Researcher: The surface our nanobody covers is a largely helical, charge-rich face of a MerR family transcriptional regulator from Brevibacterium, along with some nearby loops.

The target sequence is: MGHGETATSESGGRLFSISRVAELTGVGVQSLRQYEARGLVTPMRSEGGTRRFSREDIARLRRVRELVDVGANLASIGIILDLQDENTSLRYELRRMQ

The starting nanobody is: QVQLVESGGGLVQAGGSLRLSCAASGFTYRITSSRWYRQAPGKEREWVAAIFGSRGSTYYADSVKGRFTISRDNAKNTVYLQMNSLKPEDTAVYYCNVQNYPSPYSILYYWGQGTQVTVSA

The predicted pose of the binder on its target:
């Protein structure tokens, strides 16, 4: 799936509540809290302590959900995500060496 | 808009130390993966150190192992490079590169503008 050597320069944008993220990702609110507790997603907090999710957070949650769907447990998902990110970063470095 | 600002560079004698900072502003998410690069005049930009993932795995180029340490402060969205036992060959502009991965094969990245490190003999 996908061809990950694509780079983008844009960041920022809309922030989402936990209930809105649950609607957008199909991940229950309790599961979202569990994922945060395990470090699979690290949303920022407002001044009042309320979780605020970015588009980047939602993209990471979709990666988590995809791995849950293929049967990975949460501990393994953390390892898989880190390995995928390292692989993508190494591929980026190889392209820079041309 | 988002910005990465490197600081902490300067002139130092061989054997000395410097600590570089890469402060992220305007980001709406926490930075977990980043690299430091350096570029000496007339040379290509080269990788120096990296920190990846929620678990914070660190990696170093052979030329700096044992002398440099990459770290981060998630509360401040800031990445650091502690440089000890500096040598004249470490003289370069040092750049911070922050990375995010929207999908397994996609990368989003930002470069800082660089901070000069000069190590005199």

Modeller: Every structure and binding outcome here is computed from modelled complexes, not measured. Numbering runs sequentially along each chain, without an antibody scheme. The binder's CDR2 and CDR3 lie along the target helix spanning Ile79 to Arg96, while CDR1 reaches target Thr42, Met44 and Glu56. Mutations are always in the binder, and each variant is compared with the best design so far.

Researcher: A variant with Tyr29 to Lys, Ser103 to Asn and Ser106 to Leu binds about as well as the start. True or false?

Modeller: False; it is predicted to bind far worse. Tyr29 in CDR1 rests against target Glu56, while the CDR3 serines only graze target Arg63 and Thr88. Lysine might seem a natural partner for glutamate, but the variant has no reliable placement in which to check that.

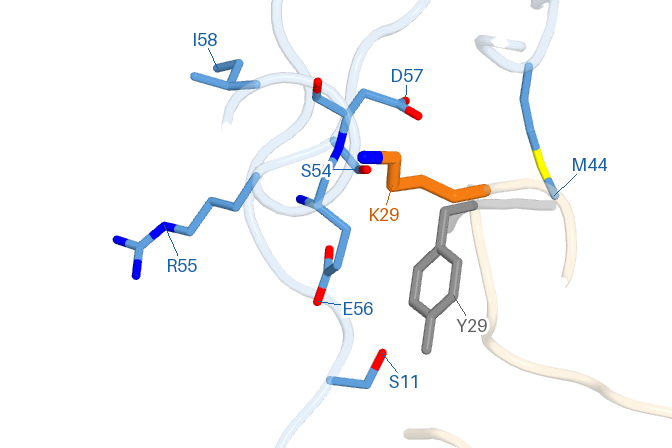
Tyr29 to Lys near target Glu56, laid onto the earlier pose, with the old side chain gray, the new one orange and target residues blue. Dashes in these pictures mark polar contacts in a single prediction; some don't hold up in repeat predictions, and the text doesn't count them.

Researcher: Should Arg35 to Lys with Leu108 to Asn be avoided?

Modeller: Yes, predicted binding drops. Lysine in CDR1 keeps arginine's hydrogen bond to target Ser89 and salt bridge to Glu93, and neither residue at CDR3 position 108 makes steady contact. Binder Tyr101 loses its packing against target Ser89, but the contacts explain little else.

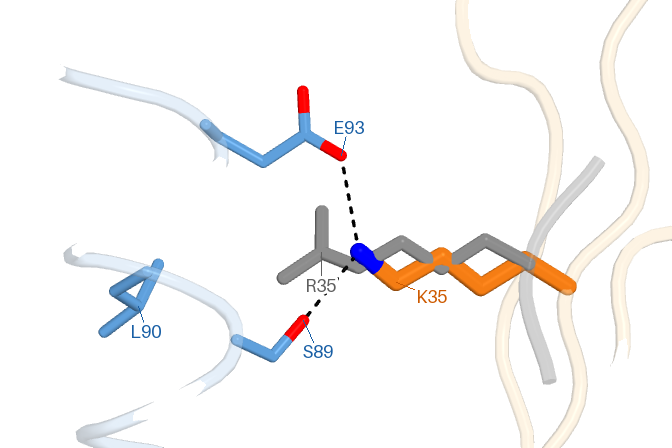
Arg35 to Lys beside target Ser89 and Glu93.

Researcher: Could Gln99 to Ser with Leu108 to Thr give a tighter hold?

Modeller: No, the modelled hold is much looser, with no dependable pose. Gln99 in CDR3 hydrogen-bonds to target Ser89, and serine may be too short to do so. Leu108 lacks a steady target contact but could help shape the loop.

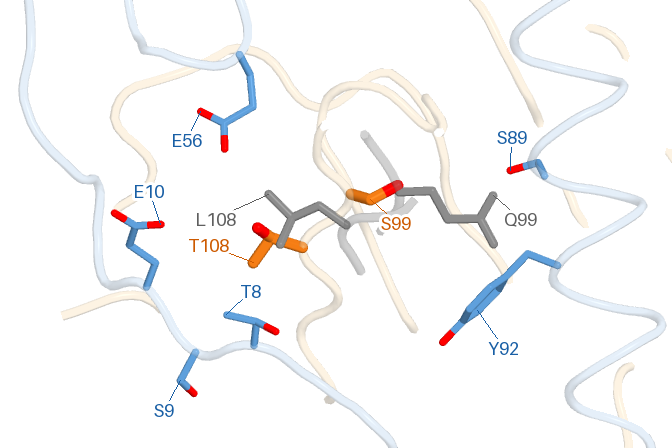
Gln99 to Ser and Leu108 to Thr, with target Ser89 and Tyr92.

Researcher: I'm worried Pro104 to Thr with Tyr105 to Leu might wreck binding. Should I be?

Modeller: Yes, binding is predicted to worsen sharply, and the complex becomes uncertain. Pro104 sits against target Arg63 and Gln84, with a backbone hydrogen bond to Thr88, which binder Tyr105 only brushes. Proline restricts the backbone, so replacing it may loosen CDR3.

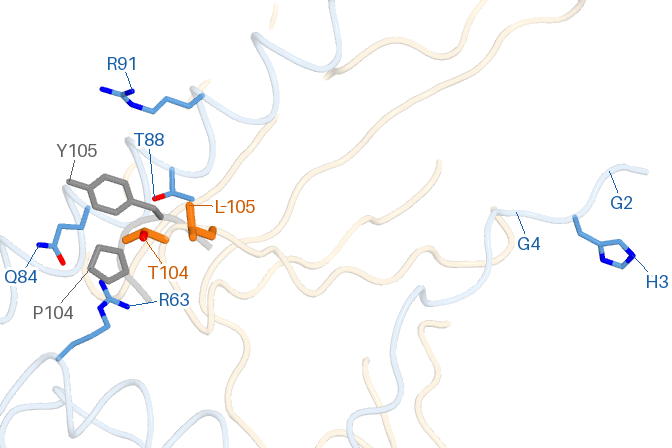
Pro104 to Thr and Tyr105 to Leu, with target Arg63, Gln84 and Thr88.

Researcher: How would Ser57 to Gly with Tyr110 to Arg change engagement with the target?

Modeller: It greatly weakens predicted engagement, leaving no convincing pose. Ser57 in CDR2 hardly meets target Glu86, and Tyr110 in CDR3 leans on target Ser9. Added flexibility or the missing ring could be responsible.

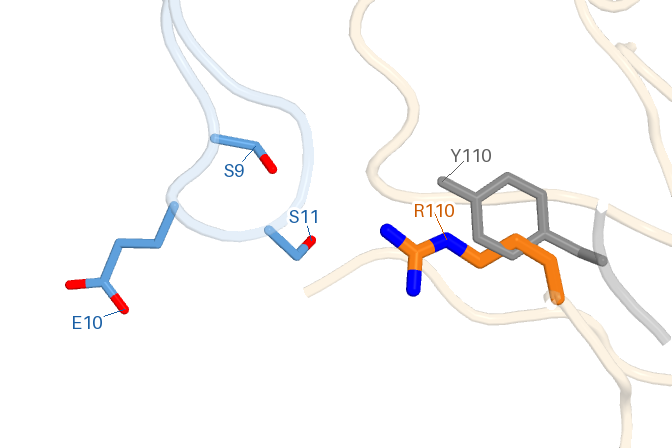
Tyr110 to Arg near target Ser9, Glu10 and Ser11.

Researcher: What's the likely effect of Thr28 to Ser, Arg35 to Ile and Tyr105 to Arg?

Modeller: A predicted gain in binding, making this the best design so far. In CDR1, Ser28 trades packing on target Gly12 and Leu15 for glancing contacts, and Ile35 gives up the bonds to target Ser89 and Glu93. Arg105 makes a backbone hydrogen bond to target Thr88, though it approaches the like-charged Arg91. Binder Arg55 swaps its salt bridge with target Asp82 for a backbone hydrogen bond. These contacts don't readily explain the gain, and no single mutation can take credit.

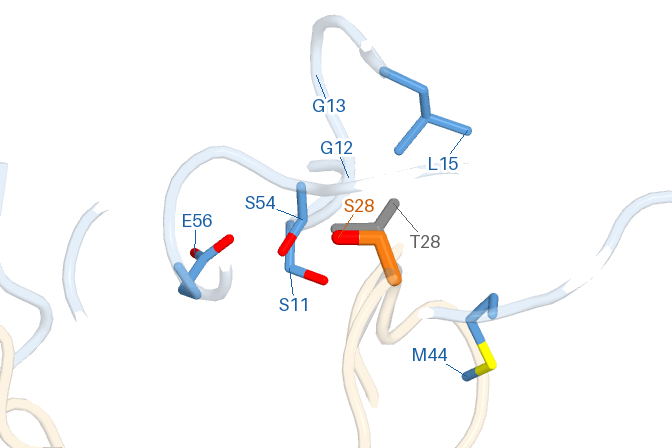
Thr28 to Ser among target Gly12, Leu15 and Met44.

Researcher: Adding Gly26 to Lys, Ile35 to Tyr and Tyr110 to Phe leaves binding about equal. True or false?

Modeller: False; predicted binding is far worse. Lys26 in CDR1 loses glycine's backbone hydrogen bond to target Ser11. Tyr35 gains a hydrogen bond to target Ser89, and position 110 shifts from target Ala7 to Ser9. Despite other new bonds, binder Tyr59 lets go of target Glu86 and binder Tyr37 stops packing against Glu93, suggesting a disturbed fit along the helix.

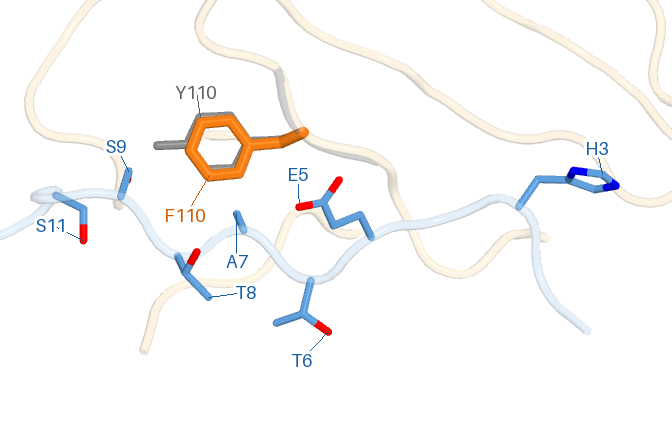
Tyr110 to Phe near target Ala7 and Ser9.

Researcher: Should I avoid combining Arg55 to Val, Tyr101 to Gln and Ile107 to Val?

Modeller: Yes, predicted binding falls steeply, with no settled pose. Arg55 in CDR2 lies against target Ile79 and Asp82. In CDR3, Tyr101 covers target Asp85 and Thr88 and bonds through its backbone to Arg63, while Ile107 meets target Tyr92. Each replacement is smaller, so lost packing is a plausible cause.

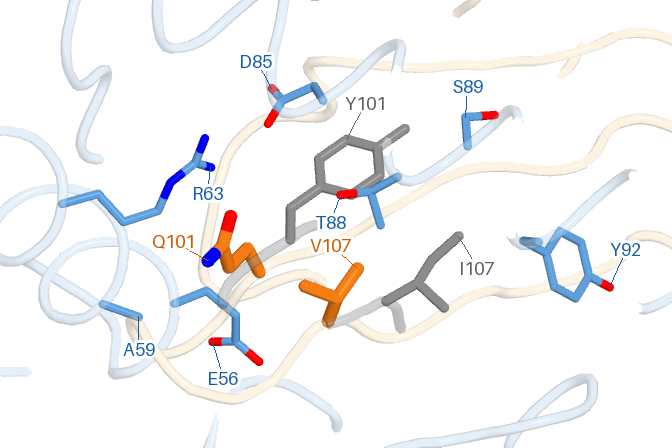
Tyr101 to Gln and Ile107 to Val, laid onto the earlier pose, with target Asp85, Thr88 and Tyr92.

Researcher: Could Ser54 to Leu with Tyr109 to Glu tighten the hold?

Modeller: No, the predicted hold is looser. Leu54 in CDR2 keeps the backbone hydrogen bond to target Asp82 and adds packing on Gly39, Leu40 and Arg60. Glu109 in CDR3 stays against target Tyr92, adding a hydrogen bond to it and a salt bridge to Arg96. The contacts don't explain the loss, though exposed charge pairs often gain little over contact with water.

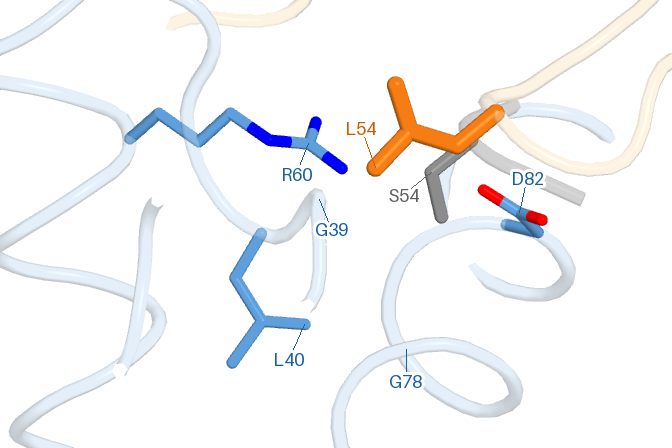
Ser54 to Leu among target Gly39, Leu40, Arg60 and Asp82.

Researcher: Should I worry about Gly26 to Asp with Tyr29 to Gln?

Modeller: Yes, the prediction is much worse, and the binder has no clear placement. Gly26 bonds through its backbone to target Ser11, and Tyr29 lies against target Glu56. CDR1 may depend on glycine's backbone freedom, tyrosine's broad ring, or both.

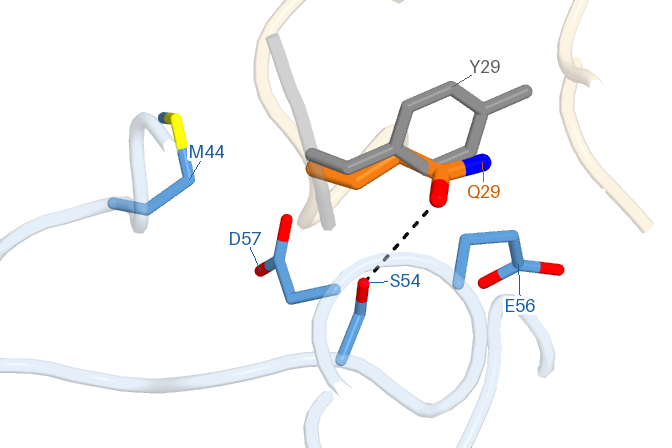
Tyr29 to Gln near target Met44 and Glu56.

Researcher: How would Gly26 to Tyr, Phe27 to Leu and Arg105 to Ile affect engagement?

Modeller: They weaken modelled engagement severely, with no trustworthy pose. Gly26 is again replaced, and Phe27, which only skims target Ser11 and Met44, may support CDR1 from within. Isoleucine removes the charge near target Arg91, but any benefit is invisible in this combination.

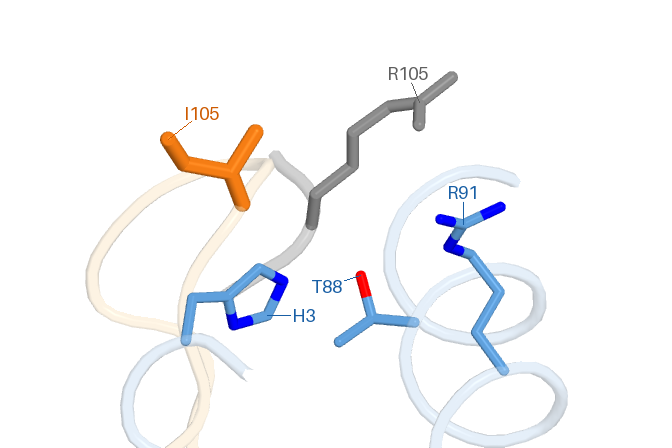
Arg105 to Ile beside target Thr88 and Arg91.

Researcher: What's the likely effect of Arg105 to Leu with Tyr110 to Val?

Modeller: A large predicted loss, with the pose unresolved. Arg105 has its backbone bond to target Thr88, and Tyr110 rests on target Ala7. Smaller aliphatic side chains may support this part of CDR3 poorly, though I can't separate the mutations.

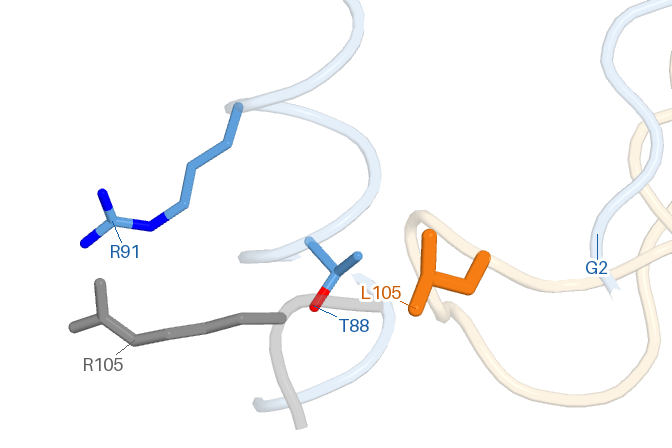
Arg105 to Leu, laid onto the earlier pose, near target Thr88 and Arg91.

Researcher: The variant with Tyr59 to Lys and Arg105 to Tyr binds about as well as the best design so far. True or false?

Modeller: False; it is predicted to bind better, and both mutations carry forward. Lys59 in CDR2 only grazes target Glu86, where tyrosine packed and hydrogen-bonded. The restored Tyr105 loses the backbone bond to target Thr88 but removes the like-charge pairing with Arg91. Binder Arg55 also regains its salt bridge to target Asp82. Better charge matching may explain the gain, though neither mutation is tested alone.

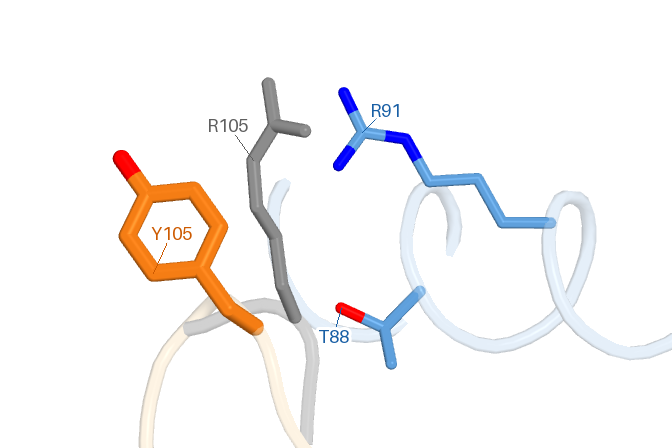
Arg105 to Tyr beside target Thr88 and Arg91.

Researcher: Should Asn97 to Phe with Tyr101 to Lys be avoided?

Modeller: Yes, predicted binding drops heavily, and no firm pose emerges. Asn97 in CDR3 scarcely reaches target Tyr92, and phenylalanine could crowd that spot. Lysine might complement target Asp85, but it lacks the flat ring that Tyr101 lays over Asp85 and Thr88.

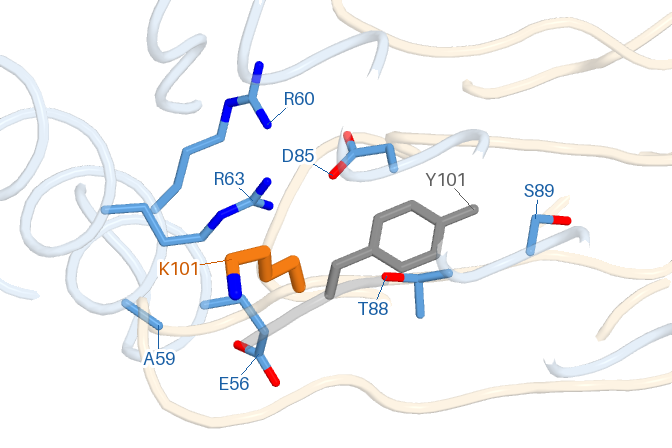
Tyr101 to Lys, laid onto the earlier pose, with target Arg63, Asp85 and Thr88.

Researcher: Could Arg55 to Lys with Pro102 to His give a tighter hold?

Modeller: No, a far looser one is predicted, with the placement in doubt. Lysine keeps the charge but may not reproduce arginine's fit against target Ile79 and Asp82. Pro102 makes only slight contact with target Ala59 and Arg63, yet may stiffen CDR3.

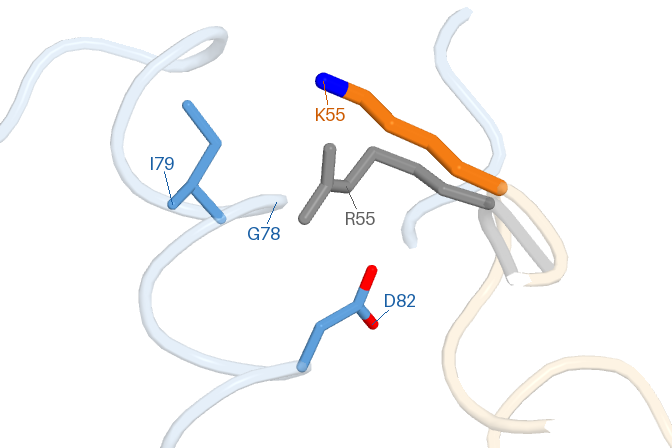
Arg55 to Lys, laid onto the earlier pose, near target Ile79 and Asp82.

Researcher: Might Ser28 to Ile, Ser33 to Thr and Ile107 to Val wreck binding?

Modeller: Yes, binding is predicted to suffer badly, with no credible pose. Ser28 lightly touches target Leu15 and Met44, and Ser33 in CDR1 brushes target Asp85. Branched replacements could crowd these positions, while valine shortens the side chain lying against target Thr88 and Tyr92.

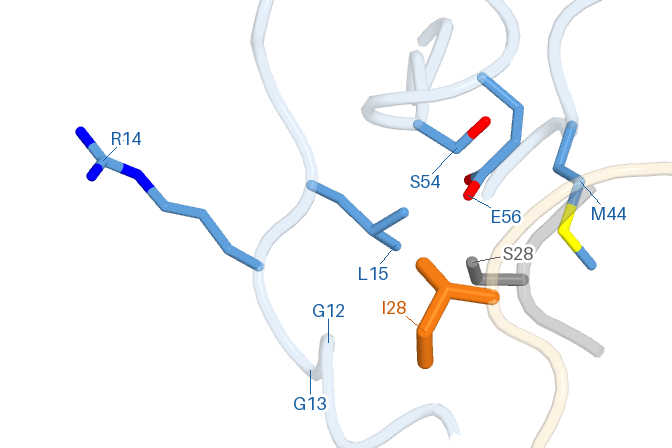
Ser28 to Ile among target Leu15, Met44 and Glu56.

Researcher: How would Tyr29 to Asn with Leu108 to Lys change engagement?

Modeller: It weakens predicted engagement greatly. Asn29 still meets target Glu56, but Lys108 only skims target Glu5, where leucine now packs. Binder Tyr101 loses its backbone bond to target Arg63, Pro104 leaves target Gln84, and Tyr37 leaves target Arg96. The disturbance seems to spread well beyond the mutations.

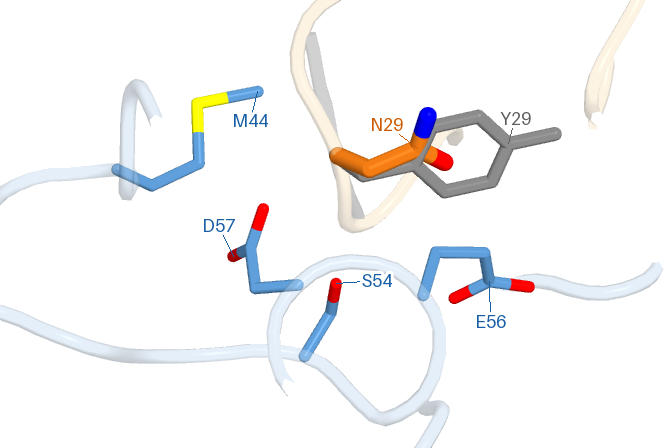
Tyr29 to Asn near target Met44 and Glu56.

Researcher: What's the likely effect of Phe52 to Arg, Tyr109 to Asn and Tyr110 to Asn?

Modeller: A predicted loss in binding, in a different pose. Phe52 in CDR2 covers target Glu86 and Ser89, whereas arginine bonds to the backbone of target Gly39 and sits against the like-charged Arg60. Asn109 loses tyrosine's packing on target His3, Gly4 and Tyr92, and Asn110 has no steady contact. Without these rings, the binder may lose its seating.

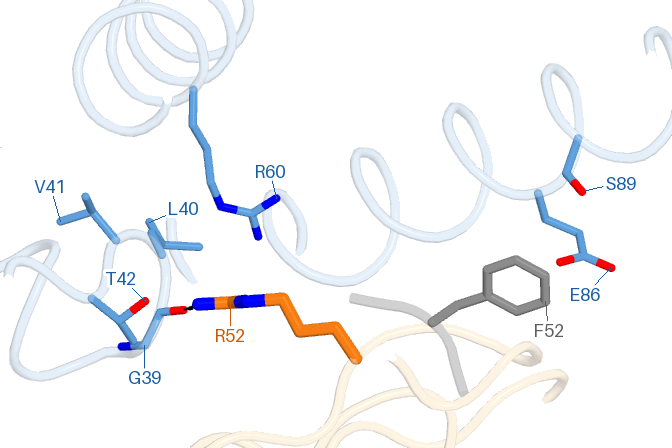
Phe52 to Arg, with target Gly39, Arg60, Glu86 and Ser89.

Researcher: Phe52 to Gly, Asn100 to Arg and Tyr105 to Arg together leave binding about equal. True or false?

Modeller: False; predicted binding is far worse, with no reliable pose. Glycine removes the ring over target Glu86 and Ser89, and arginine may be too bulky where Asn100 in CDR3 meets target Glu56. Arg105 could again face target Arg91, but it appeared in an improved variant, so it is unlikely to explain this alone.

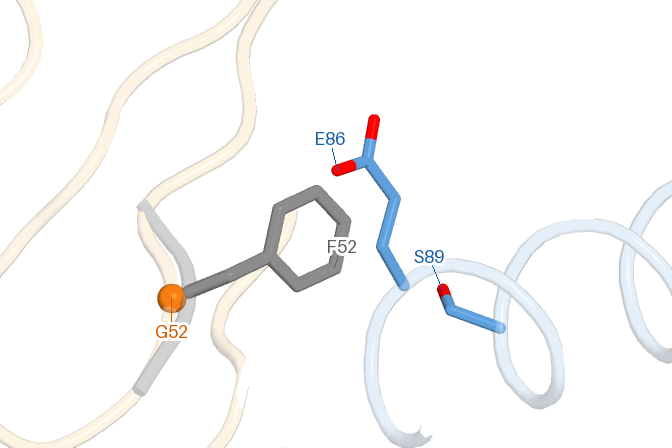
Phe52 to Gly, laid onto the earlier pose, near target Glu86 and Ser89.

Researcher: Which design comes out best overall?

Modeller: The one carrying Thr28 to Ser, Arg35 to Ile and Tyr59 to Lys, with position 105 back at tyrosine. It is predicted to bind better than the start, and its modelled interface is moderately confident.

Its sequence is: QVQLVESGGGLVQAGGSLRLSCAASGFSYRITSSIWYRQAPGKEREWVAAIFGSRGSTKYADSVKGRFTISRDNAKNTVYLQMNSLKPEDTAVYYCNVQNYPSPYSILYYWGQGTQVTVSA

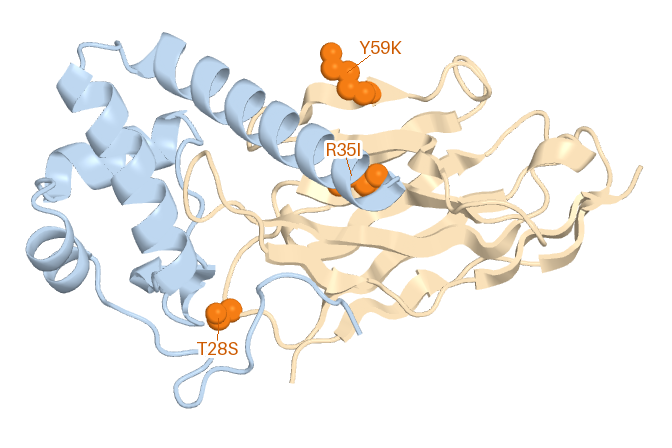
The whole final complex, with the target pale blue, the binder pale orange and side chains that differ from the start as orange spheres.

Researcher: So what does this target want from a binder?

Modeller: The predictions favor broad packing along its helix: binder Phe52 over target Glu86 and Ser89, Tyr101 over Asp85 and Thr88, Pro104 against Gln84, and Ile107 and Tyr109 against Tyr92. Polar anchors complete the fit, with binder Arg55 pairing with target Asp82, Gln99 with Ser89, and framework Tyr37 with Glu93. In CDR1, they favor glycine at 26, a small residue at 28 and Tyr29 against target Glu56. Binder positions 35 and 59 can do without their original polar bonds.

They disfavor shrinking the packing side chains, replacing the CDR3 prolines, or trading Tyr29, Tyr101 or Tyr109 for a charge simply because an opposite one lies nearby. Since mutations always come in groups here, each preference is an inference.